Interviewer: This site sets a mixed chemical problem: greasy tryptophan surface lies among polar groups and charged side chains of both signs. A binder has to cover the grease without leaving the charges and polar groups unanswered. The target is a peptidase inhibitor family I36 protein, the starting binder is a nanobody, and residues are numbered sequentially along each chain shown.
Target sequence: MPSRAAAWECDHGWFCAYDGPHGTQRLTAIYPSACGQIVNIGLEGKGDKMSSYWNRSDRAIWFLNWTGSTWDTLFVTGKYGHQYTVPSHADNKIDAIQLHCIP
Starting nanobody: QVQLVESGGGLVQAGDSLRLSCAASGLTFSNYDIGWFRQAPGREREFVASILWRTGSTYGTDSVKGRFAISRDNAKNTMYLQMNSLKPEDTAVYYCAAMDFRDRDYPTYYWGQGTQVTVSS

Folding the sequences together gives this model.
Amino acid sequence: MPSRAAAWECDHGWFCAYDGPHGTQRLTAIYPSACGQIVNIGLEGKGDKMSSYWNRSDRAIWFLNWTGSTWDTLFVTGKYGHQYTVPSHADNKIDAIQLHCIP
Amino acid sequence: QVQLVESGGGLVQAGDSLRLSCAASGLTFSNYDIGWFRQAPGREREFVASILWRTGSTYGTDSVKGRFAISRDNAKNTMYLQMNSLKPEDTAVYYCAAMDFRDRDYPTYYWGQGTQVTVSS
């Protein structure tokens, strides 16, 4: 029998985002490197988008939508978080994240 | 020139309540994501709670959920942190912040000078 891809693949210390609502089809894995920098974690388009996430990093995460003139924060999650589904108001809207760092 | 000034810190016993205030000048809080952060000695400054400017929605870190409540009074250009059921691990310097996300790559943070909260057993 073929093996199945494991849900919720995410190394300790990383932020991971997934297309599936239960940690399936990982879209990106980001290790915090720059302080305060905004990271483009996915581009809208033909259907690929964040539906779930797991923040195993030491950074709080701001989930951002670009309005054309400023970043609009859709929601926030704390460091070393649990496995979560993206809130419905942010579904299909997340353009970027900030892995919060205090200089 | 932006100035954020915290007040309301002090020495309390475990189980007590405190209310922190942050008054702003040089910016209007209702136009910014705003929040509270804290730093214990020898530790990194950590996120506590925030209010998002557009929706008014609030978020708090897991360790304070159900105990701390962030709010704002736009008429006074002031935000508050109501801290209930305080624990010794809440001991820290508490900082208010306003976050300006207009720069696409690097947001600007405005910080207060901090107010000490000490919770004894």
């Amino acid at each position: 029998m073929p093996s199945r891809a494991a849900a919720w693949e995410c190394d300790h210390g990383w932020f991971c985002a997934y297309d599936g609502p239960h940690g399936t089809q990982r879209l990106t894995a980001i290790y915090p490197s720059a302080c305060g920098q905004i990271v483009n974690i996915g581009l809208e388009g033909k259907g690929d988008k964040m539906s779930s996430y797991w923040n195993r990093s030491d950074r709080a995460i701001w989930f951002l939508n670009w309005t054309g003139s400023t970043w609009d924060t859709l929601f926030v999650t704390g460091k070393y978080g649990h496995q979560y589904t993206v809130p419905s108001h942010a579904d299909n809207k997340i353009d970027a994240i900030q892995l919060h760092c205090i200089p | 020139q932006v100035q954020l000034v915290e007040s309301g810190g002090g020495l309390v016993q475990a189980g007590d309540s405190l209310r922190l205030s942050c008054a702003a000048s040089g910016l209007t809080f209702s136009n910014y994501d705003i929040g509270w952060f804290r730093q214990a000695p020898g530790r990194e400054r950590e996120f506590v709670a925030s209010i998002l400017w557009r929706t008014g929605s609030t978020y708090g870190t897991d360790s304070v959920k159900g105990r701390f409540a962030i709010s704002r009074d736009n008429a006074k250009n002031t935000m508050y942190l109501q801290m209930n059921s305080l624990k010794p691990e809440d001991t820290a310097v508490y900082y208010c912040a306003a976050m300006d996300f207009r720069d696409r790559d690097y947001p600007t943070y405005y910080w207060g000078q901090g107010t000490q909260v000490t919770v004894s057993s």
What supports the comparisons we are about to make?

Designer: Only computation: the structures are modelled, and every gain or loss in binding is a prediction that no experiment here has tested. In the starting model, the binder's Phe101 covers the target's Trp62 and Trp71, its Arg54 pairs with the target's Asp72, and its Glu46 pairs with the target's Lys79. This nanobody is the first baseline, and replacements carry forward only when they improve on it.

Interviewer: The first round combines four replacements: histidine in place of Leu52 and tyrosine in place of Arg54 in CDR2, with isoleucine in place of Phe101 and histidine in place of Arg102 in CDR3. How does it fare?

Designer: It is a far poorer predicted binder, so the baseline stays. There, Leu52 rests on the target's Thr73, Arg54 forms a salt bridge with Asp72, and Phe101 covers Trp62 and Trp71 while its backbone hydrogen-bonds to Thr70 and Trp71. Arg102 only grazes the target. The variant's placement is too uncertain to read new contacts. Losing the positive charge opposite Asp72 may contribute, but this round cannot separate the four changes.

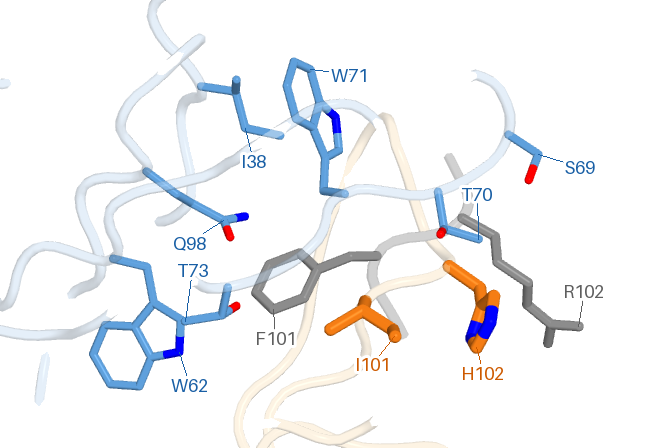
Isoleucine in place of Phe101 and histidine in place of Arg102, with the old side chains gray, the new ones orange and the target's residues, including Trp62, Thr70 and Trp71, blue. Dashes in these pictures mark polar contacts in a single prediction; only those that persist from model to model count as bonds in the text.

Interviewer: The next round has tyrosine in place of Arg54, alanine in place of Phe101, leucine in place of Pro107 and phenylalanine in place of Tyr109. What happens?

Designer: The calculation strongly disfavors this set, and the baseline is unchanged. Beyond the roles of Arg54 and Phe101, the baseline has Pro107 against the target's Ile38, and Tyr109 hydrogen-bonding to Gln98 and His100. No trustworthy pose emerges for the variant. Alanine offers much less surface than phenylalanine to the target's tryptophans, which may hurt, though the blame remains shared.

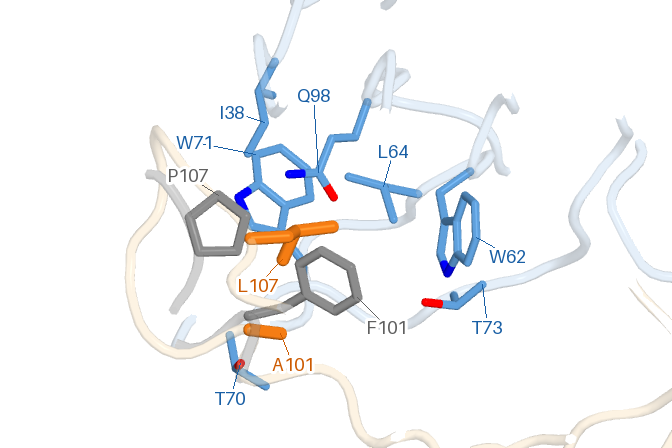
Alanine in place of Phe101 and leucine in place of Pro107, near the target's Ile38, Trp62, Leu64 and Trp71.

Interviewer: Now a single replacement, tyrosine in place of Arg54 in CDR2. What does it do alone?

Designer: Predicted affinity decreases greatly, and Arg54 stays in the baseline. Arginine both lies against the target's Asp72 and forms a salt bridge with it; the tyrosine variant has no dependable modelled contacts. The likely reason is charge, since tyrosine brings no positive group to answer the aspartate. This change alone is enough for a large predicted loss, so the two earlier sets say little about their other members.

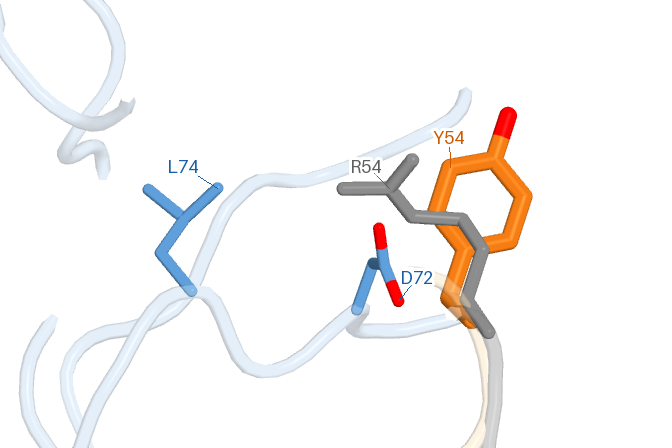
Tyrosine in place of Arg54, near the target's Asp72 and Leu74.

Interviewer: Next comes glutamine in place of Asp103, in CDR3. Does removing that negative charge matter?

Designer: Hardly: the variant scores level with the baseline, which is kept. Aspartate and glutamine alike make only slight contact with the target's Ile38 and Trp71. Elsewhere, the binder's Glu46 settles more closely against the target's Lys79, without a predicted benefit. A side chain so little engaged probably has little influence here.

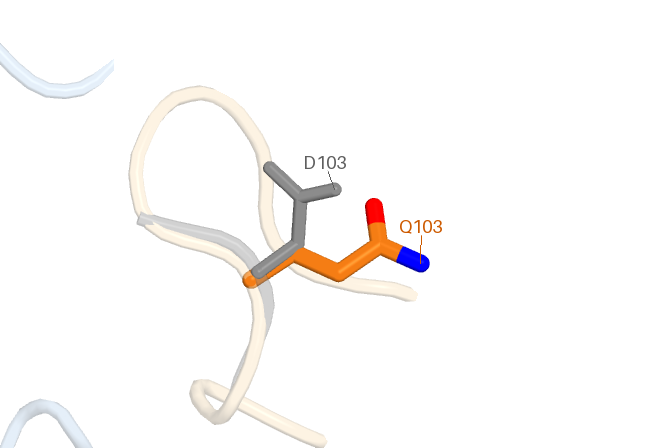
Glutamine in place of Asp103, with no target residue close enough to be drawn.

Interviewer: What about phenylalanine in place of Tyr109, also in CDR3? It removes just a hydroxyl.

Designer: It is a poorer predicted binder, and the baseline keeps its tyrosine. Tyr109 lies against the target's His100 and hydrogen-bonds to both His100 and Gln98. The replacement has no reliable pose to compare. Phenylalanine keeps the aromatic ring but cannot make the hydroxyl's hydrogen bonds, which plausibly accounts for the drop.

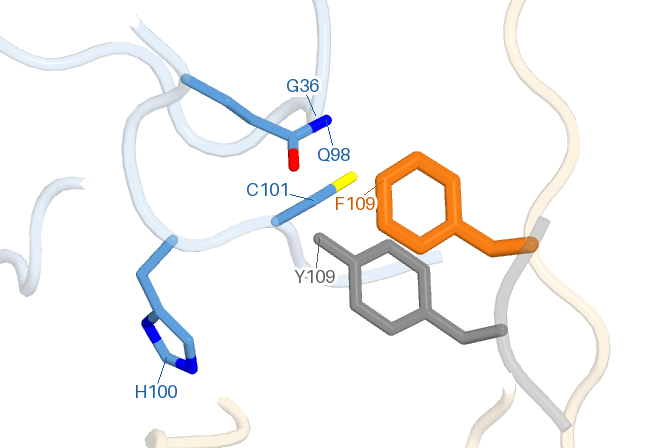
Phenylalanine in place of Tyr109, near the target's Gly36, Gln98, His100 and Cys101.

Interviewer: The following round puts proline in place of Asp105 in CDR3. How does the loop take it?

Designer: Poorly, by the calculation, which disfavors the replacement; the baseline holds. Asp105 matters in the model through its backbone, which hydrogen-bonds with the backbone of the target's Ile38. The proline version is not placed with confidence. Proline's ring restricts the backbone and removes its N–H, so it may disturb that pairing.

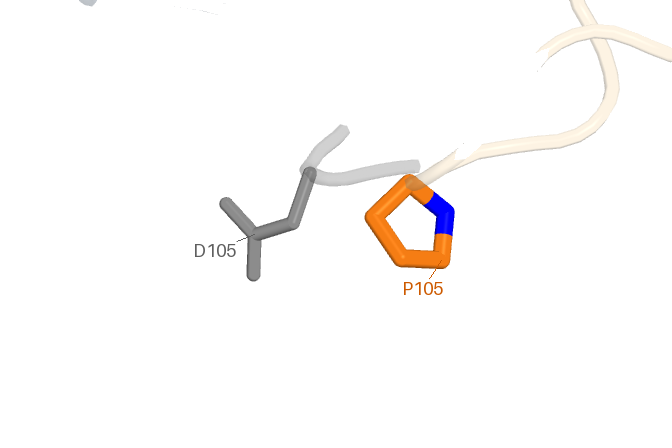
Proline in place of Asp105, with no target residue close enough to be drawn.

Interviewer: In CDR2, methionine in place of Ser50 adds a larger, greasier side chain. Is that useful?

Designer: There is no clear change in predicted affinity, so Ser50 remains. Serine only brushes the target's Val76, whereas methionine lies against both Val76 and Trp62. Despite that extra hydrophobic contact, the design does not pull ahead, and the contacts do not show why.

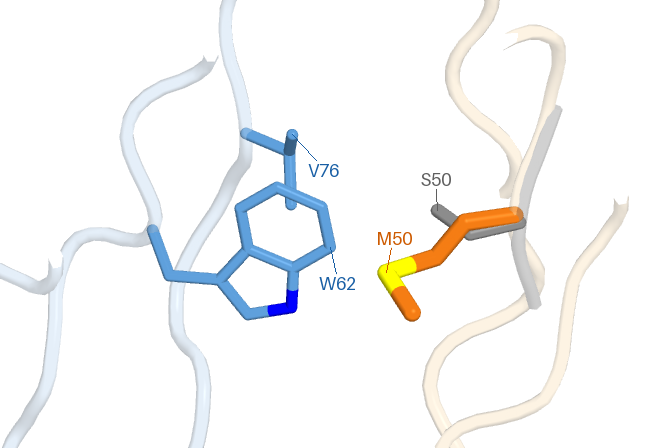
Methionine in place of Ser50, near the target's Trp62 and Val76.

Interviewer: Still in CDR2, the next replacement is arginine in place of Trp53. That gives up a large aromatic for a charge. What is the result?

Designer: It is a better predicted binder, and Arg53 joins the baseline. Trp53 has only marginal contact with the target's Asp72. Arg53 forms a salt bridge with that aspartate, and its side chain also hydrogen-bonds to the backbone of Trp71. Opposite charge is the probable advantage, alongside the Arg54 already there. Elsewhere, the binder's Tyr106 gains contact with the target's Gly36.

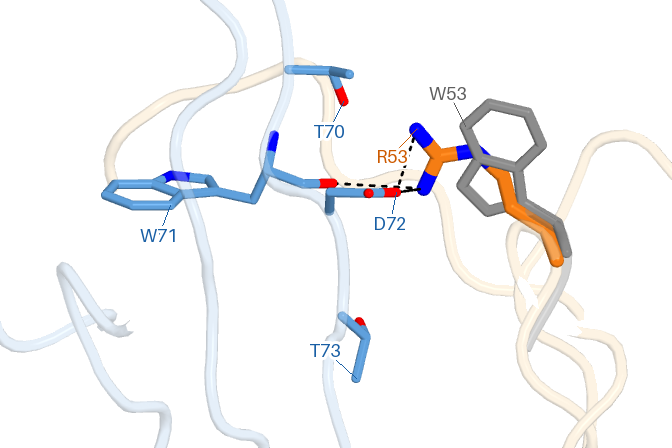
Arginine in place of Trp53, near the target's Thr70, Trp71, Asp72 and Thr73.

Interviewer: On that new baseline, four replacements arrive together: glycine in place of Arg54, threonine in place of Phe101, leucine in place of Arg102 and serine in place of Tyr106. Where does this land?

Designer: It scores far below the baseline, which does not move. Arg54 still pairs with the target's Asp72 there, Phe101 now reaches Leu64 as well as Trp62 and Trp71, and Tyr106 touches Gly36 and Gln37. Arg102 remains peripheral. The variant's own contacts cannot be trusted. Glycine has no side chain to replace arginine's charge, a likely part of the loss, but the other three changes cannot be cleared or blamed.

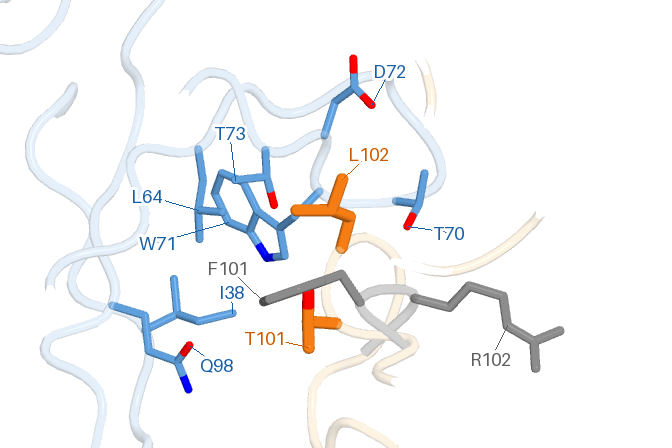
Threonine in place of Phe101 and leucine in place of Arg102, laid onto the earlier design's pose, near the target's Leu64, Trp71 and Asp72.

Interviewer: Back to Tyr109, this time with arginine in its place. Can a long, charged side chain do the job?

Designer: Not according to the model: predicted affinity decreases, and Tyr109 stays. The tyrosine's hydrogen bonds to the target's Gln98 and His100 give way to faint contact with those residues and Gly36. Nearby, the binder's Tyr106, Pro107 and Trp111 lose contacts with Gly36, Gln98 and Ile102 respectively. Arginine can form hydrogen bonds in principle, but it makes none here, which may explain the fall.

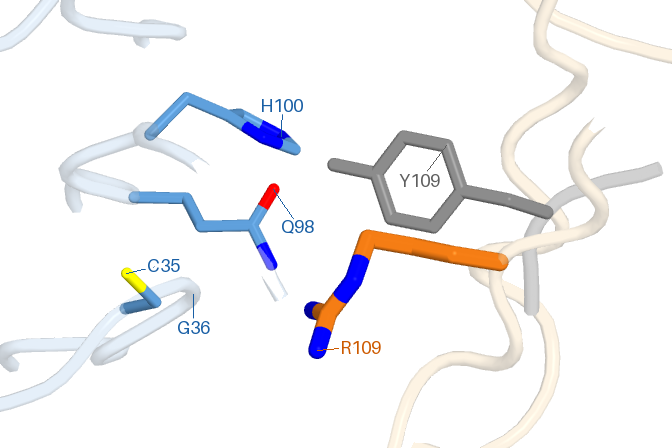
Arginine in place of Tyr109, near the target's Cys35, Gly36, Gln98 and His100.

Interviewer: Another group of four follows: threonine in place of Leu52, isoleucine in place of Met99, asparagine in place of Asp103 and glutamate in place of Asp105. What does the calculation say?

Designer: It favors the set by a large margin, and all four replacements enter the baseline. Yet the contacts look much as before. Thr52 still meets the target's Thr73, Ile99 still covers Trp62, Asn103 stays at the margin, and Glu105 keeps the backbone pairing with Ile38. The binder's Tyr106 gains a hydrogen bond to Gln37, while Arg53 loses its bond to the backbone of Trp71. These differences do not explain so large a gain, and no single replacement can claim it.

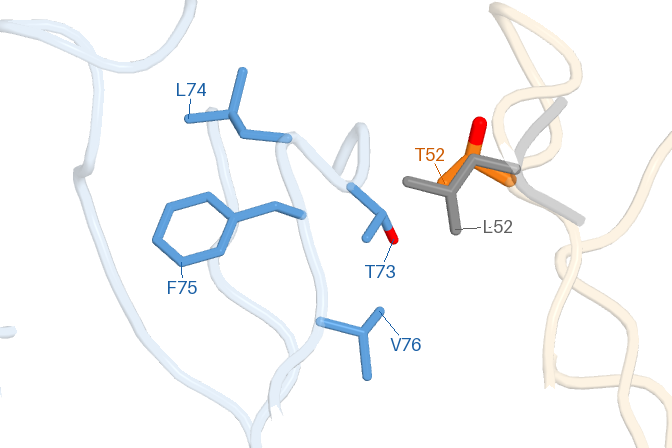
Threonine in place of Leu52, near the target's Thr73, Leu74, Phe75 and Val76.

Interviewer: Next is alanine in place of Pro107 in CDR3. Does the smaller residue help or leave a hole?

Designer: The alanine variant scores above the baseline and replaces it. Pro107 rests against the target's Ile38 and Gln98; Ala107 keeps Gln98, trades Ile38 for Gly36, and forms a backbone-to-backbone hydrogen bond with Gly36. Freed from proline's ring, the backbone may pair more easily. Around it, the backbones of Arg45 and Asn103 gain hydrogen bonds to the target's His100 and Trp71, and Tyr109 now touches Gln98. In exchange, Phe37 leaves Trp62 and Tyr106 loses its contacts with Gln37.

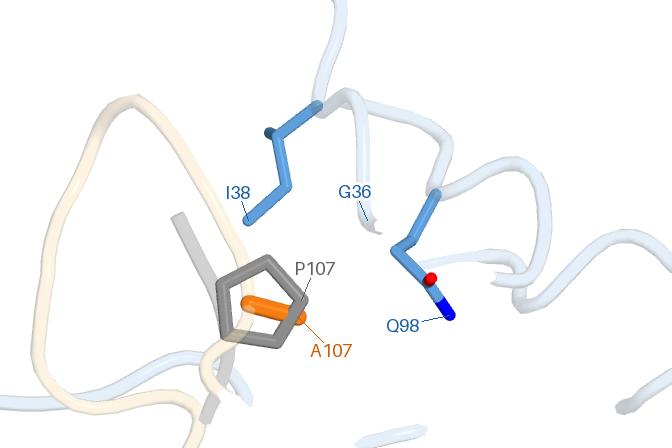
Alanine in place of Pro107, near the target's Gly36, Ile38 and Gln98.

Interviewer: And phenylalanine in place of Arg104, facing all that tryptophan?

Designer: The prediction is essentially a tie, so Arg104 remains. Arginine lies against the target's Trp66, and its backbone hydrogen-bonds to Trp71. Phenylalanine preserves both features and adds contact with Leu43 and the side of Trp71. Meanwhile, Glu105 loses its backbone pairing with Ile38. The added aromatic contact and that loss may offset each other.

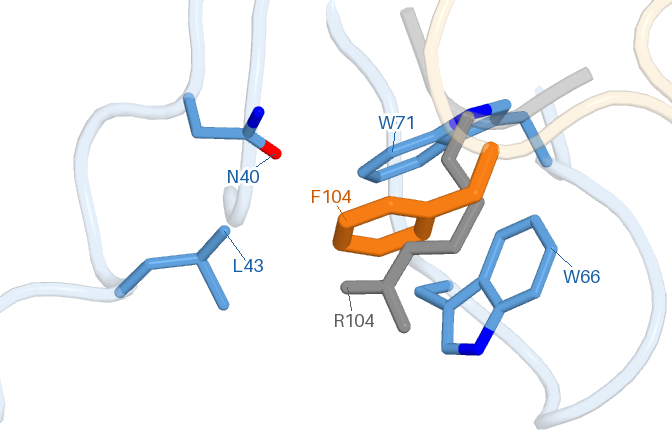
Phenylalanine in place of Arg104, near the target's Asn40, Leu43, Trp66 and Trp71.

Interviewer: Four more replacements come as a group: serine in place of Asp33, isoleucine in place of Tyr59, leucine in place of Phe101 and leucine in place of Tyr106. How do they do?

Designer: Together they make a far poorer predicted binder, and none is adopted. In the baseline, Asp33 hydrogen-bonds to the target's Trp62 and Thr73. Tyr59 bonds to the backbone of Leu74 and covers Phe75 and Val76, while Phe101 spans Ile38, Trp62, Leu64, Trp71 and Gln98. Tyr106 is only lightly involved. No credible pose shows what replaces these contacts. Isoleucine cannot supply Tyr59's hydrogen bond, one possible cost among several.

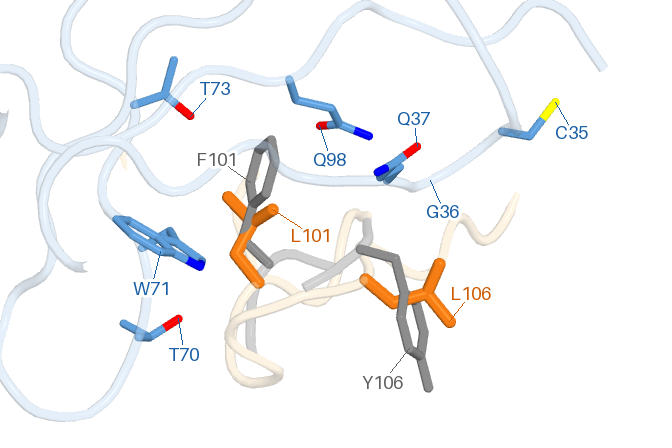
Leucine in place of Phe101 and leucine in place of Tyr106, near the target's Gly36, Gln37, Trp71 and Gln98.

Interviewer: A different group has serine in place of Asp33, lysine in place of Ser50, tyrosine in place of Phe101 and arginine in place of Glu105. Does keeping an aromatic at 101 rescue it?

Designer: No, this set is strongly disfavored by the calculation, and the baseline stands. It alters Asp33 and Phe101 again, along with Ser50, which only skims Trp62 and Val76, and Glu105, whose backbone pairs with Ile38. The model gives no firm placement. Tyrosine's added hydroxyl may suit the greasy surroundings of Phe101 less well, but the three companion changes leave that unresolved.

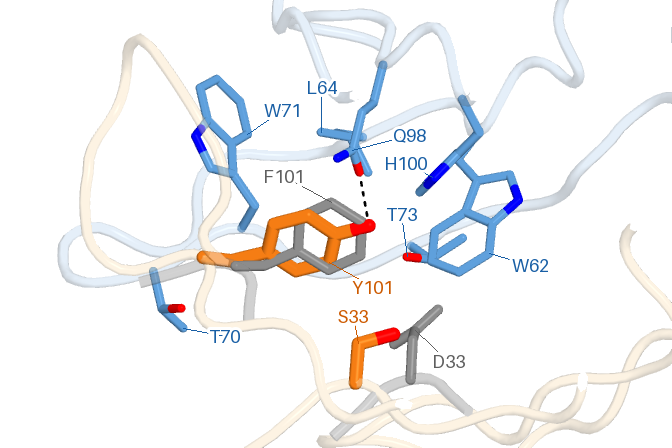
Tyrosine in place of Phe101 and serine in place of Asp33, near the target's Trp62, Leu64, Trp71 and Thr73.

Interviewer: Now arginine in place of Asn103. Does a positive charge change anything there?

Designer: Predicted affinity barely shifts, and Asn103 is retained. Both residues hydrogen-bond to the target's Trp71 through their backbone, so the side chain's identity may count for little. The binder's Tyr106 picks up contact with Gln37, but this brings no clear predicted benefit.

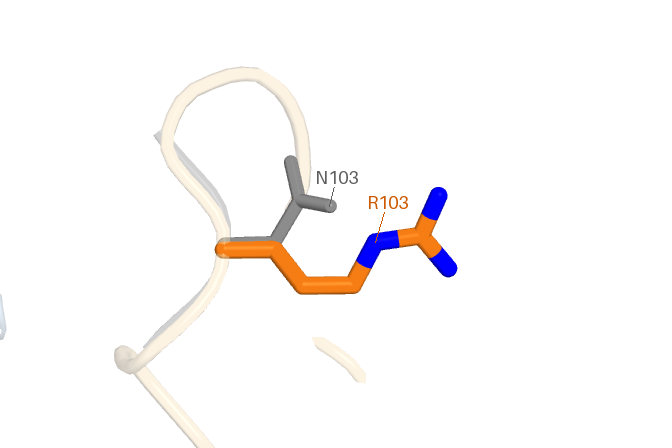
Arginine in place of Asn103, with no target residue close enough to be drawn.

Interviewer: And phenylalanine in place of Tyr106, another lost hydroxyl?

Designer: This one is neutral in the prediction, leaving the baseline as it is. Tyr106 makes slight contact with the target's Gly36 and Ile38; phenylalanine does the same and also reaches Gln37. The tyrosine's hydroxyl makes no hydrogen bond to the target in this baseline, so its removal probably costs little.

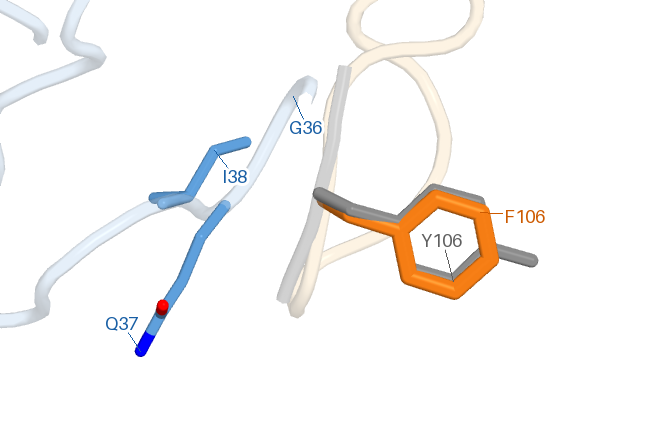
Phenylalanine in place of Tyr106, near the target's Gly36, Gln37 and Ile38.

Interviewer: Which design comes out on top, then?

Designer: The best is the baseline established with Ala107. It also carries Thr52, Arg53, Ile99, Asn103 and Glu105, and is a far better predicted binder than the starting nanobody.
Final nanobody: QVQLVESGGGLVQAGDSLRLSCAASGLTFSNYDIGWFRQAPGREREFVASITRRTGSTYGTDSVKGRFAISRDNAKNTMYLQMNSLKPEDTAVYYCAAIDFRNREYATYYWGQGTQVTVSS

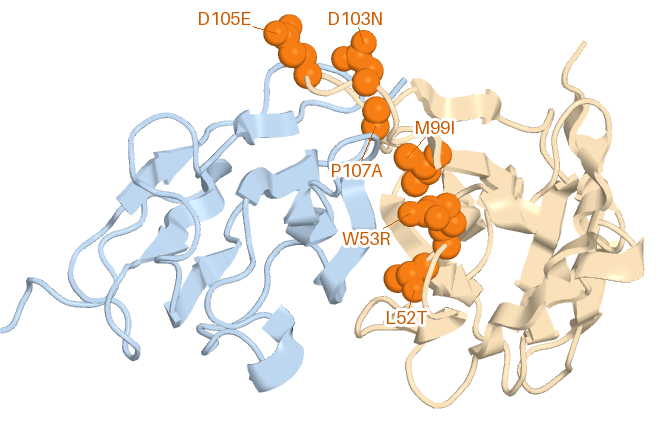
The whole final complex, with the target pale blue, the binder pale orange, and the side chains that differ from the start shown as orange spheres.

Interviewer: What does this target want from a binder?

Designer: The predictions favor positive charge facing the target's Asp72: arginine at binder positions 53 and 54, with tyrosine at 54 clearly disfavored. They favor tyrosine at 109, where neither phenylalanine nor arginine is an adequate substitute. At 107, small alanine is preferred to proline; leucine appears only in a losing group, so its own effect is unknown.

Phe101 looks central because it covers the target's tryptophan-rich surface. Every group that replaces it fares far worse, but always with other changes, so keeping it is prudent rather than proven. The same caution applies to Asp33 and Tyr59. Thr52, Ile99, Asn103 and Glu105 belong to a strongly favored group, without individual credit.

Backbone pairing matters too. Proline at 105 is best avoided, while aspartate and glutamate both preserve the link to the target's Ile38. Position 103 appears tolerant, and single changes to methionine at 50, phenylalanine at 104 or phenylalanine at 106 are neutral. Extra greasy contact is therefore no guarantee of a better prediction. On this evidence, the approach to favor is to keep the charge pairs, Tyr109's hydrogen bonding and the aromatic cover, and to avoid replacements that give them up.